# Changing a minibinder against A-type ATP synthase subunit F

The target is subunit F of the A-type ATP synthase from Candidatus Hadarchaeia. Its site is a largely nonpolar surface of strands flanked by helices and loops, against which a 64-residue minibinder lays two helices.

Target sequence: MSYKIAVIGDPETVIGFSLAGVSHTHVYRDKNKALGQLEEFLNNREIGLILITHRVVESLGPEFHQVVGKKGLIPLVLKIPDKTGYSPEKDELSDLVRRSVGIEIPVKTEGE

Starting binder: MSKFKKMTKKELIKEMAEIREELLEAVDELADEEGKDEEAKKKILKKIQKLVHKLGEVLIAFNQ

Modelled complex:
Amino acid sequence: MSYKIAVIGDPETVIGFSLAGVSHTHVYRDKNKALGQLEEFLNNREIGLILITHRVVESLGPEFHQVVGKKGLIPLVLKIPDKTGYSPEKDELSDLVRRSVGIEIPVKTEGE
Amino acid sequence: MSKFKKMTKKELIKEMAEIREELLEAVDELADEEGKDEEAKKKILKKIQKLVHKLGEVLIAFNQ
């Protein structure tokens, strides 16, 4: 089965990915609409990877973790840099590995 | 930063498209390993990590 990628971010990021062939995109404008779109992407069995900019994740706040915390391994949700250049690679990977492979380390917002 | 800062927008779009294809292949591999071999899953996730790091550098260059 061939998966698709979804992208949520600022207009420039979305335009870049659309030009690169990504068909499932959402330009961030409103927190509630973005959370709804993220939930739709998480429930779409054709989507195996969701890319979302760090700025958007910050805008979504703790609700981001609640929505993402409900899923299994697929789709993967990965944070990417935007035009501000913020790069989370080291910390993001450690968190991704713990959540995605079921290394029994709870997400801090879930049980505290 | 990275060598991607020297690339044109057209070149960066091509890099993004190539990384997109590699990511989709890795996700297919990961889905095939779900519920099976933990070592194989870790190797695939590390491949995805490297692709995401590369994509991040491409995006920074594309958005400057």
């Amino acid at each position: 089965m061939s998966y698709k990628i979804a992208v949520i971010g600022d207009p420039e990021t979305v335009i870049g990915f659309s030009l690169a062939g990504v068909s499932h995109t959402h330009v961030y404008r409103d927190k509630n609409k973005a959370l709804g779109q993220l939930e739709e992407f998480l429930n779409n069995r054709e989507i195996g990877l969701i890319l979302i900019t760090h700025r958007v994740v910050e805008s979504l706040g703790p609700e981001f973790h609640q929505v993402v915390g409900k899923k299994g391994l697929i789709p993967l949700v990965l944070k990417i840099p935007d035009k501000t250049g913020y790069s989370p690679e080291k910390d993001e990977l450690s968190d991704l590995v713990r959540r995605s492979v079921g290394i029994e380390i709870p997400v801090k917002t879930e049980g505290e | 930063m990275s060598k991607f800062k020297k690339m044109t927008k057209k070149e960066l779009i091509k890099e993004m498209a190539e990384i997109r294809e590699e990511l989709l292949e890795a996700v297919d591999e990961l889905a095939d390993e779900e519920g099976k071999d933990e070592e194989a899953k870790k190797k695939i996730l590390k491949k995805i990590q490297k692709l995401v790091h590369k994509l991040g550098e491409v995006l920074i260059a594309f958005n400057q």

Every structure and outcome here is computed, and none rests on measurement. Each design alters the running best, initially the starting binder, and its changes carry forward only if it becomes the new running best.

## V27L

Binder V27, in helix 1, rests against target Y3, G48 and L49. What does the slightly longer leucine do?

Prediction: Computed binding goes up, making this the running best. L27 keeps the same partners, while binder V52 gains target L51 and binder L59 gains target T13. The extra carbon probably improves the fit and lets helix 2 settle.

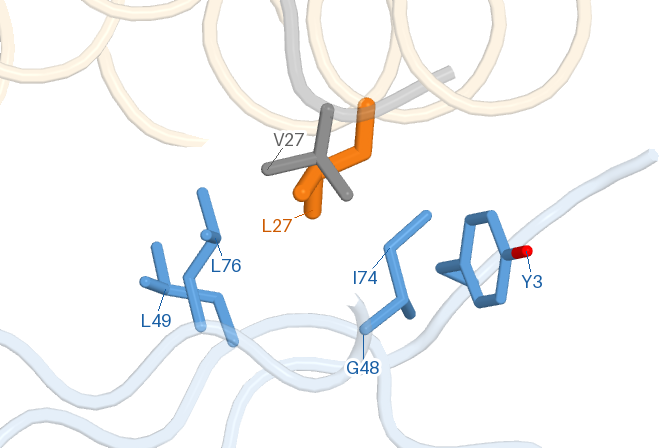
V27L beside target Y3, G48 and L49, with the old side chain gray, the new one orange and target residues blue. Dashes in these pictures mark polar contacts in a single prediction; the discussion ignores those that don't recur across predictions.

## K42L, L59F and I60V

In binder helix 2, K42 has no steady partner, L59 meets target T13 and F17, and I60 meets target P81 and G85. How do leucine, phenylalanine and valine fare in their places?

Prediction: This is expected to be a stronger binder, and all three changes carry forward. F59 adds target E12 and D82, V60 keeps its partners, and L42 grazes target V97. Binder M16 and F62 lose target G16. The broad aromatic ring may explain the gain, but no change is tested alone.

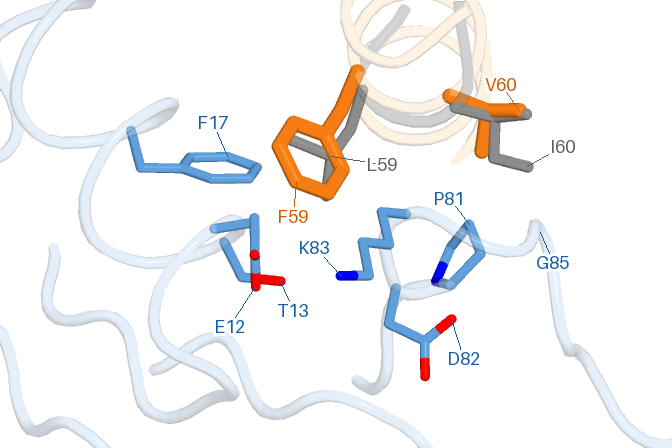
L59F and I60V with target E12, T13, F17, P81, D82 and G85.

## L45W

Binder L45, in helix 2, lies against L76 on a target strand. What happens with tryptophan?

Prediction: Computed binding goes down sharply, so L45 stays. The binder can no longer be placed reliably on the target. The double ring is probably too bulky for this spot.

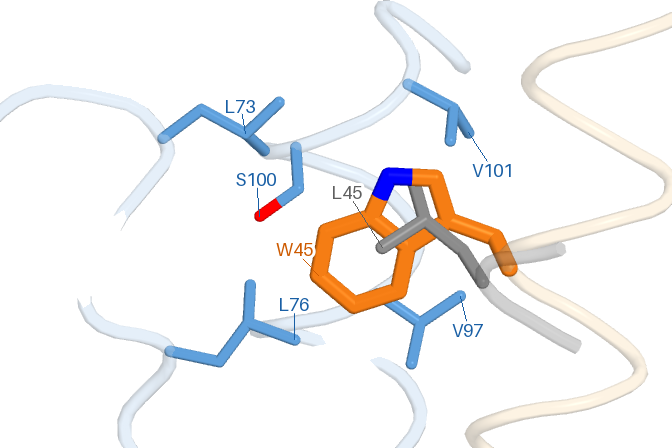
L45W with target L73, L76, V97, S100 and V101.

## V60H

Binder V60, late in helix 2, touches target loop residues P81 and G85. How does histidine compare?

Prediction: A much weaker binder is expected, and V60 remains. H60 trades those contacts for a hydrogen bond to the backbone of target K83, and binder A17 loses target A20. The polar bond apparently cannot repay the lost packing.

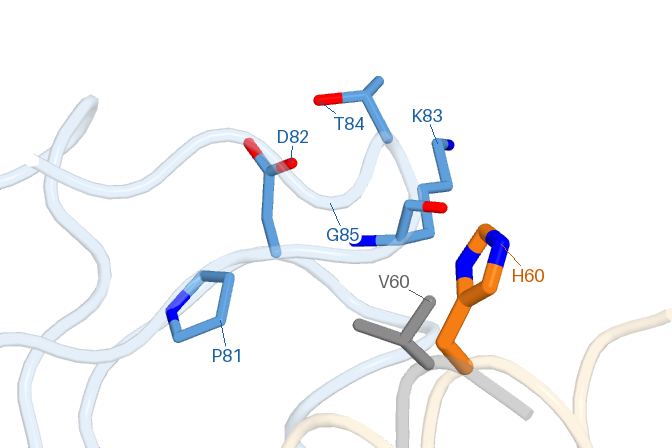
V60H with target P81, K83 and G85.

## L23M, L27K and E38Y

In binder helix 1, L23 contacts target I5 and L49, and L27 contacts target Y3, G48 and L49. In helix 2, E38 brushes target V101. What follows from methionine, lysine and tyrosine, respectively?

Prediction: Computed binding drops steeply, with no dependable placement, and none of the changes is kept. Burying lysine's charge among nonpolar residues is a plausible cause, though the other changes may contribute.

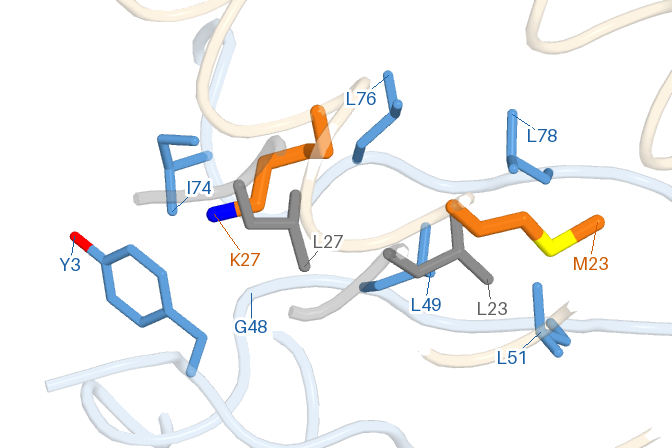
L27K and L23M with target Y3, G48, L49 and L51.

## L27Y

Binder L27 sits against target Y3, G48 and L49. What if it alone changes, to tyrosine?

Prediction: The design is expected to be a far weaker binder, so leucine stays. No trustworthy bound arrangement emerges, which suggests that this space cannot take a large ring with a polar tip.

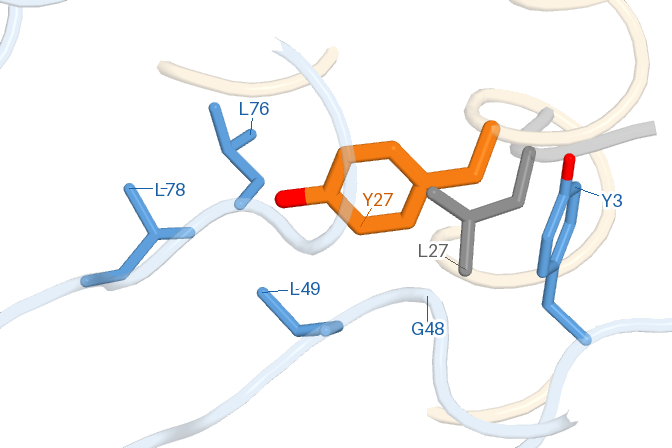
L27Y with target Y3, G48, L49 and L76.

## G56M

Binder G56, in helix 2, has no side chain and only skims target P81. What does adding methionine do?

Prediction: Computed binding goes down a long way, and glycine is retained. M56 reaches target F17, I80 and P81, but binder A17, R20 and V60 lose target A20, V22 and P81, respectively. The side chain may act as a wedge, gaining local contacts while unseating others.

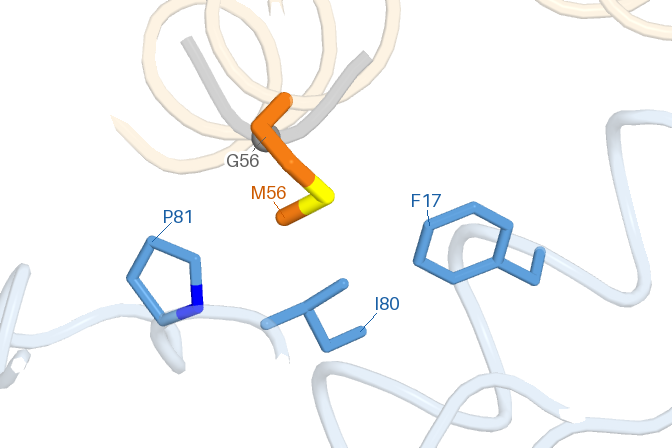
G56M with target F17, I80 and P81.

## R20G

Binder R20, in helix 1, hydrogen-bonds to the backbone of target A20 and lies along target G21 and V22. How does glycine fare here?

Prediction: A much weaker binder is expected, so R20 stays. G20 loses these interactions and only grazes target I5, which binder L23 no longer contacts. The change probably removes an anchor, and glycine may also loosen the helix.

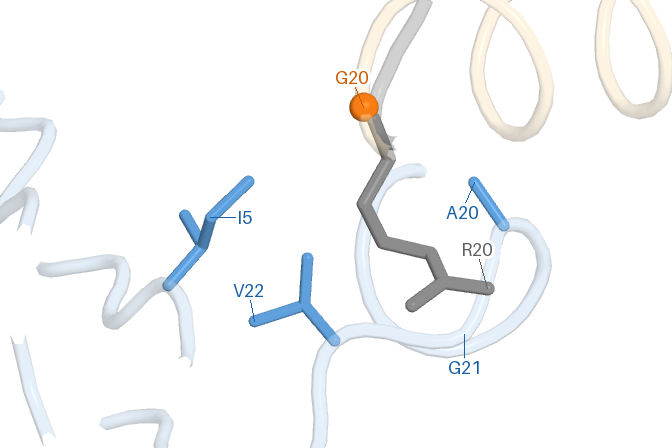
R20G with target I5, A20, G21 and V22.

## L55T

Binder L55, in helix 2, leans on target F17. What is the effect of threonine?

Prediction: Computed binding falls heavily, and the change is dropped. T55 still touches target F17, but binder F59 loses that ring and binder R20 loses its hydrogen bond. A shorter, polar side chain likely supports this nonpolar cluster poorly.

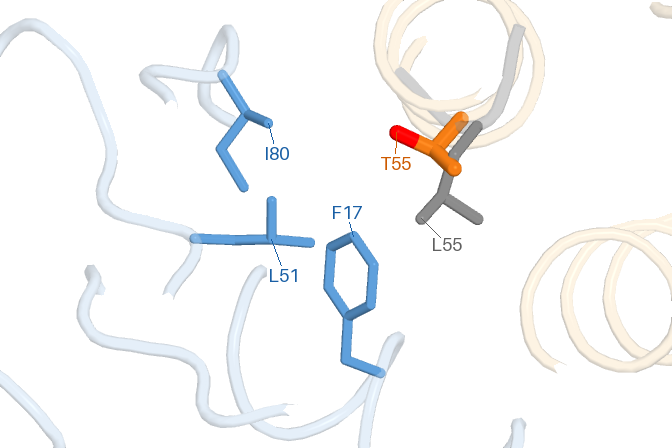
L55T with target F17, L51 and I80.

## L23S

Binder L23 spans target strand residues I5 and L49. What happens when it becomes serine?

Prediction: This is expected to be a far weaker binder, leaving L23 in place. S23 loses target I5 and scarcely reaches target L49. Small, polar serine presumably leaves a gap over these hydrophobic side chains.

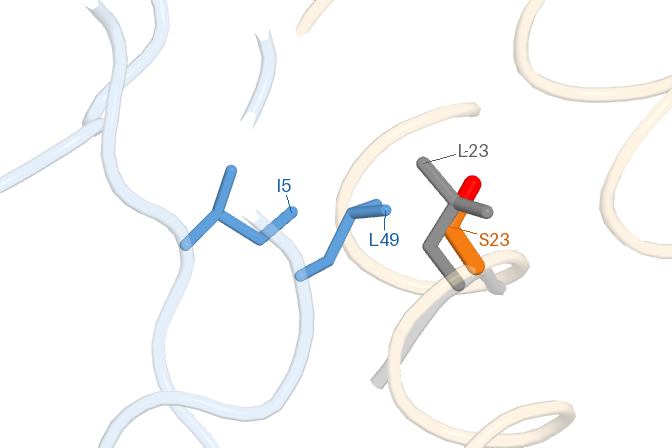
L23S with target I5 and L49.

## Q49I

Binder Q49, in helix 2, meets L93 on a target helix. How does isoleucine compare?

Prediction: Computed binding goes up, and Q49I joins the running best. I49 still contacts target L93, so new partners do not explain the gain. A hydrocarbon side chain may simply suit that leucine better than a polar amide does.

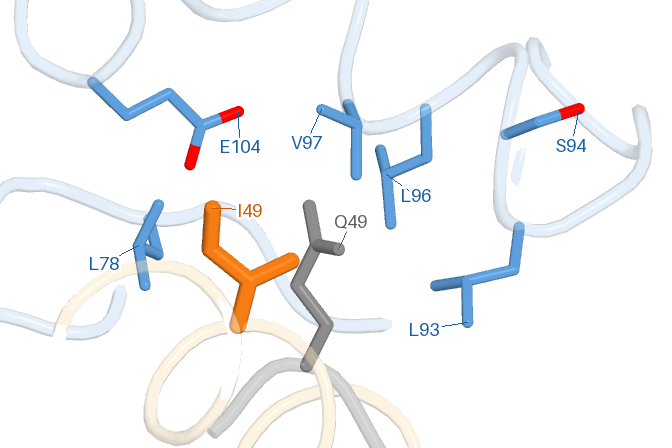
Q49I with target L78, L93, L96 and V97.

## N63A

Binder N63, at the end of helix 2, touches target K83. What does trimming it to alanine do?

Prediction: A stronger binder is expected, and it becomes the running best. A63 keeps the contact with target K83, and binder F62 regains target G16. Alanine's small size and preference for helices may help this end settle.

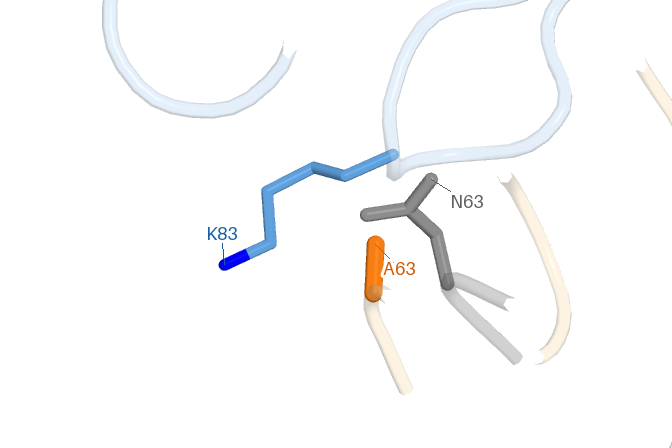
N63A with target K83.

## L27K, A31M and V52Y

In binder helix 1, L27 contacts target Y3, G48 and L49, and A31 also meets that tyrosine. Binder V52, in helix 2, covers target L51 and L78. How do lysine, methionine and tyrosine fare, respectively?

Prediction: Computed binding goes down sharply, and all three are discarded. The binder has no reliable position on the target. Lysine at 27 is again suspect, but crowding at 31 or 52 could also be responsible.

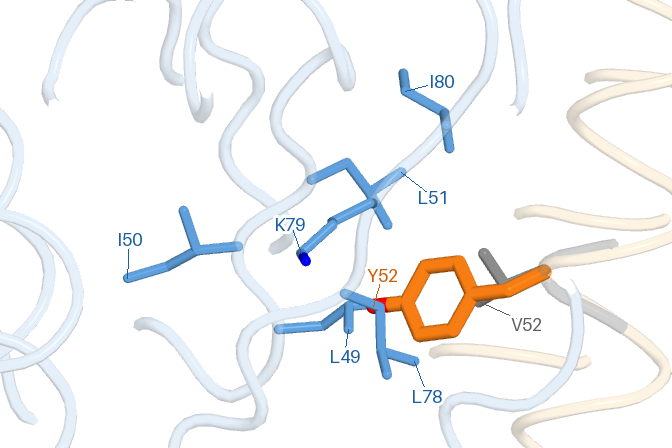
V52Y, laid onto the earlier design's pose, with target L49, L51, L78 and I80.

## L27I, D28E and E34A

Binder L27 meets target Y3, G48 and L49, while neighboring D28 brushes target M1, S2 and Y3. Binder E34, in the loop, grazes target L73. What comes of isoleucine, glutamate and alanine in their places?

Prediction: Computed binding is about the same, so the running best stands. I27 keeps leucine's partners, E28 rests on target Y3, and A34 has no steady contact. Isoleucine seems a workable substitute, although the three effects could offset one another.

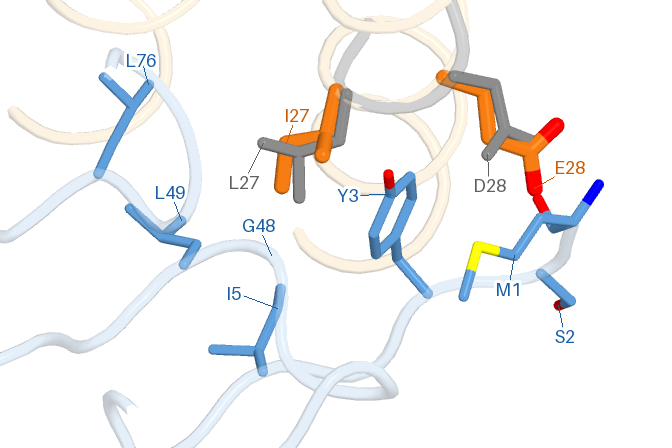
L27I and D28E with target M1, S2, Y3, G48 and L49.

## E38D

In the running best, binder E38, early in helix 2, lies against target V101. What does the shorter aspartate do?

Prediction: Computed binding holds roughly level, and E38 stays. D38 has no lasting target contact, suggesting that the one with target V101 contributes little.

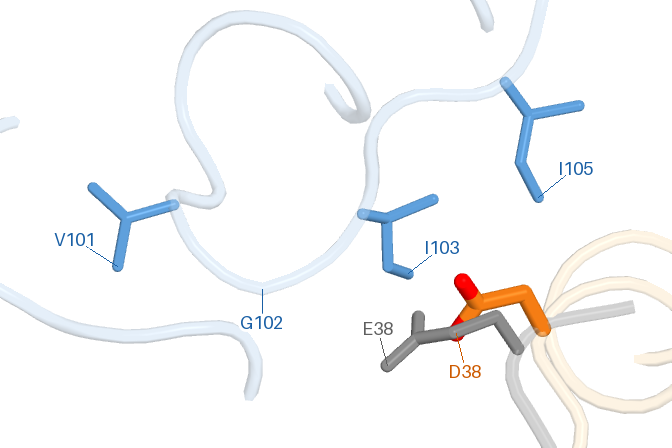
E38D with target V101, G102 and I103.

## L55I

Binder L55 rests on the ring of target F17. How does its isomer, isoleucine, fare?

Prediction: A comparable binder is expected, and L55 is retained. I55 keeps target F17, and binder F59 gains target G16. Isoleucine branches near the backbone as threonine does, so threonine's penalty more likely comes from polarity or smaller size than from branching.

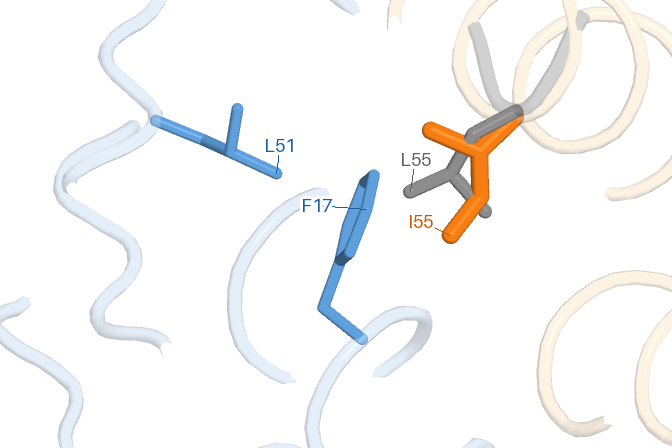
L55I with target F17 and L51.

## E39K

Binder E39, in helix 2, has no steady target partner. What happens when lysine reverses its charge?

Prediction: Computed binding is essentially unchanged, and the change is not kept. K39 finds no steady partner either, so charge here probably matters little.

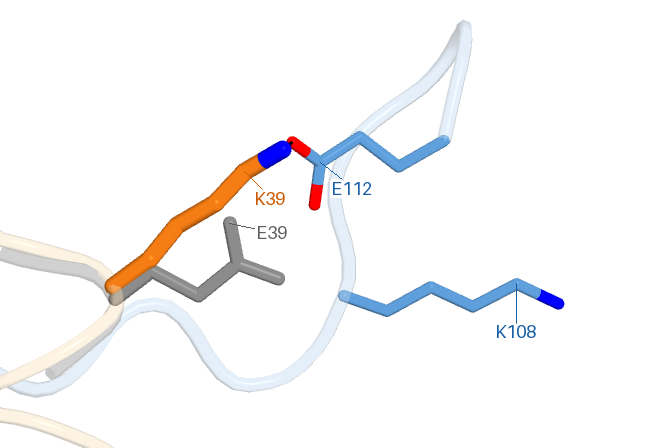
E39K with target K108 and E112.

## The overall best design

The best design carries V27L, K42L, Q49I, L59F, I60V and N63A. It is expected to be a far stronger binder than the start, and its interface is predicted with confidence.

Final binder: MSKFKKMTKKELIKEMAEIREELLEALDELADEEGKDEEAKLKILKKIIKLVHKLGEVFVAFAQ

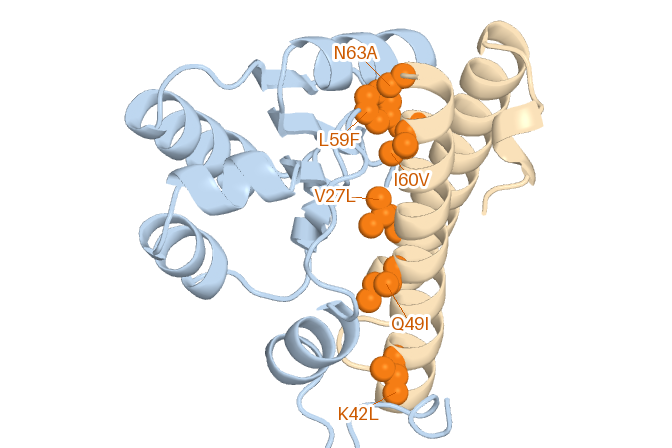
The final complex, with the target pale blue, the binder pale orange and side chains that differ from the start as orange spheres.

## What this target wants from a binder

The predictions favor medium-sized nonpolar side chains over the target's strands: binder L23 on target I5 and L49, binder L27 (or perhaps isoleucine) on target Y3, G48 and L49, binder L45 on target L76, and binder V52 on target L51 and L78. In the final model, binder I49 extends this patch across target L78, L93 and L96.

Around target F17, they favor leucine or isoleucine at binder 55, alongside F59, whose benefit is seen only in combination. Binder R20 supplies a hydrogen bond to the backbone of target A20. Along the target loop from P81 to G85, compact binder residues are preferred: G56, V60 and A63.

The predictions argue against large rings at binder 27 and 45, methionine at 56, histidine at 60, small polar residues at 23 and 55, and glycine at 20. Lysine at 27 is suspect, though never tested alone. The changes tried at binder 38 and 39 make little computed difference.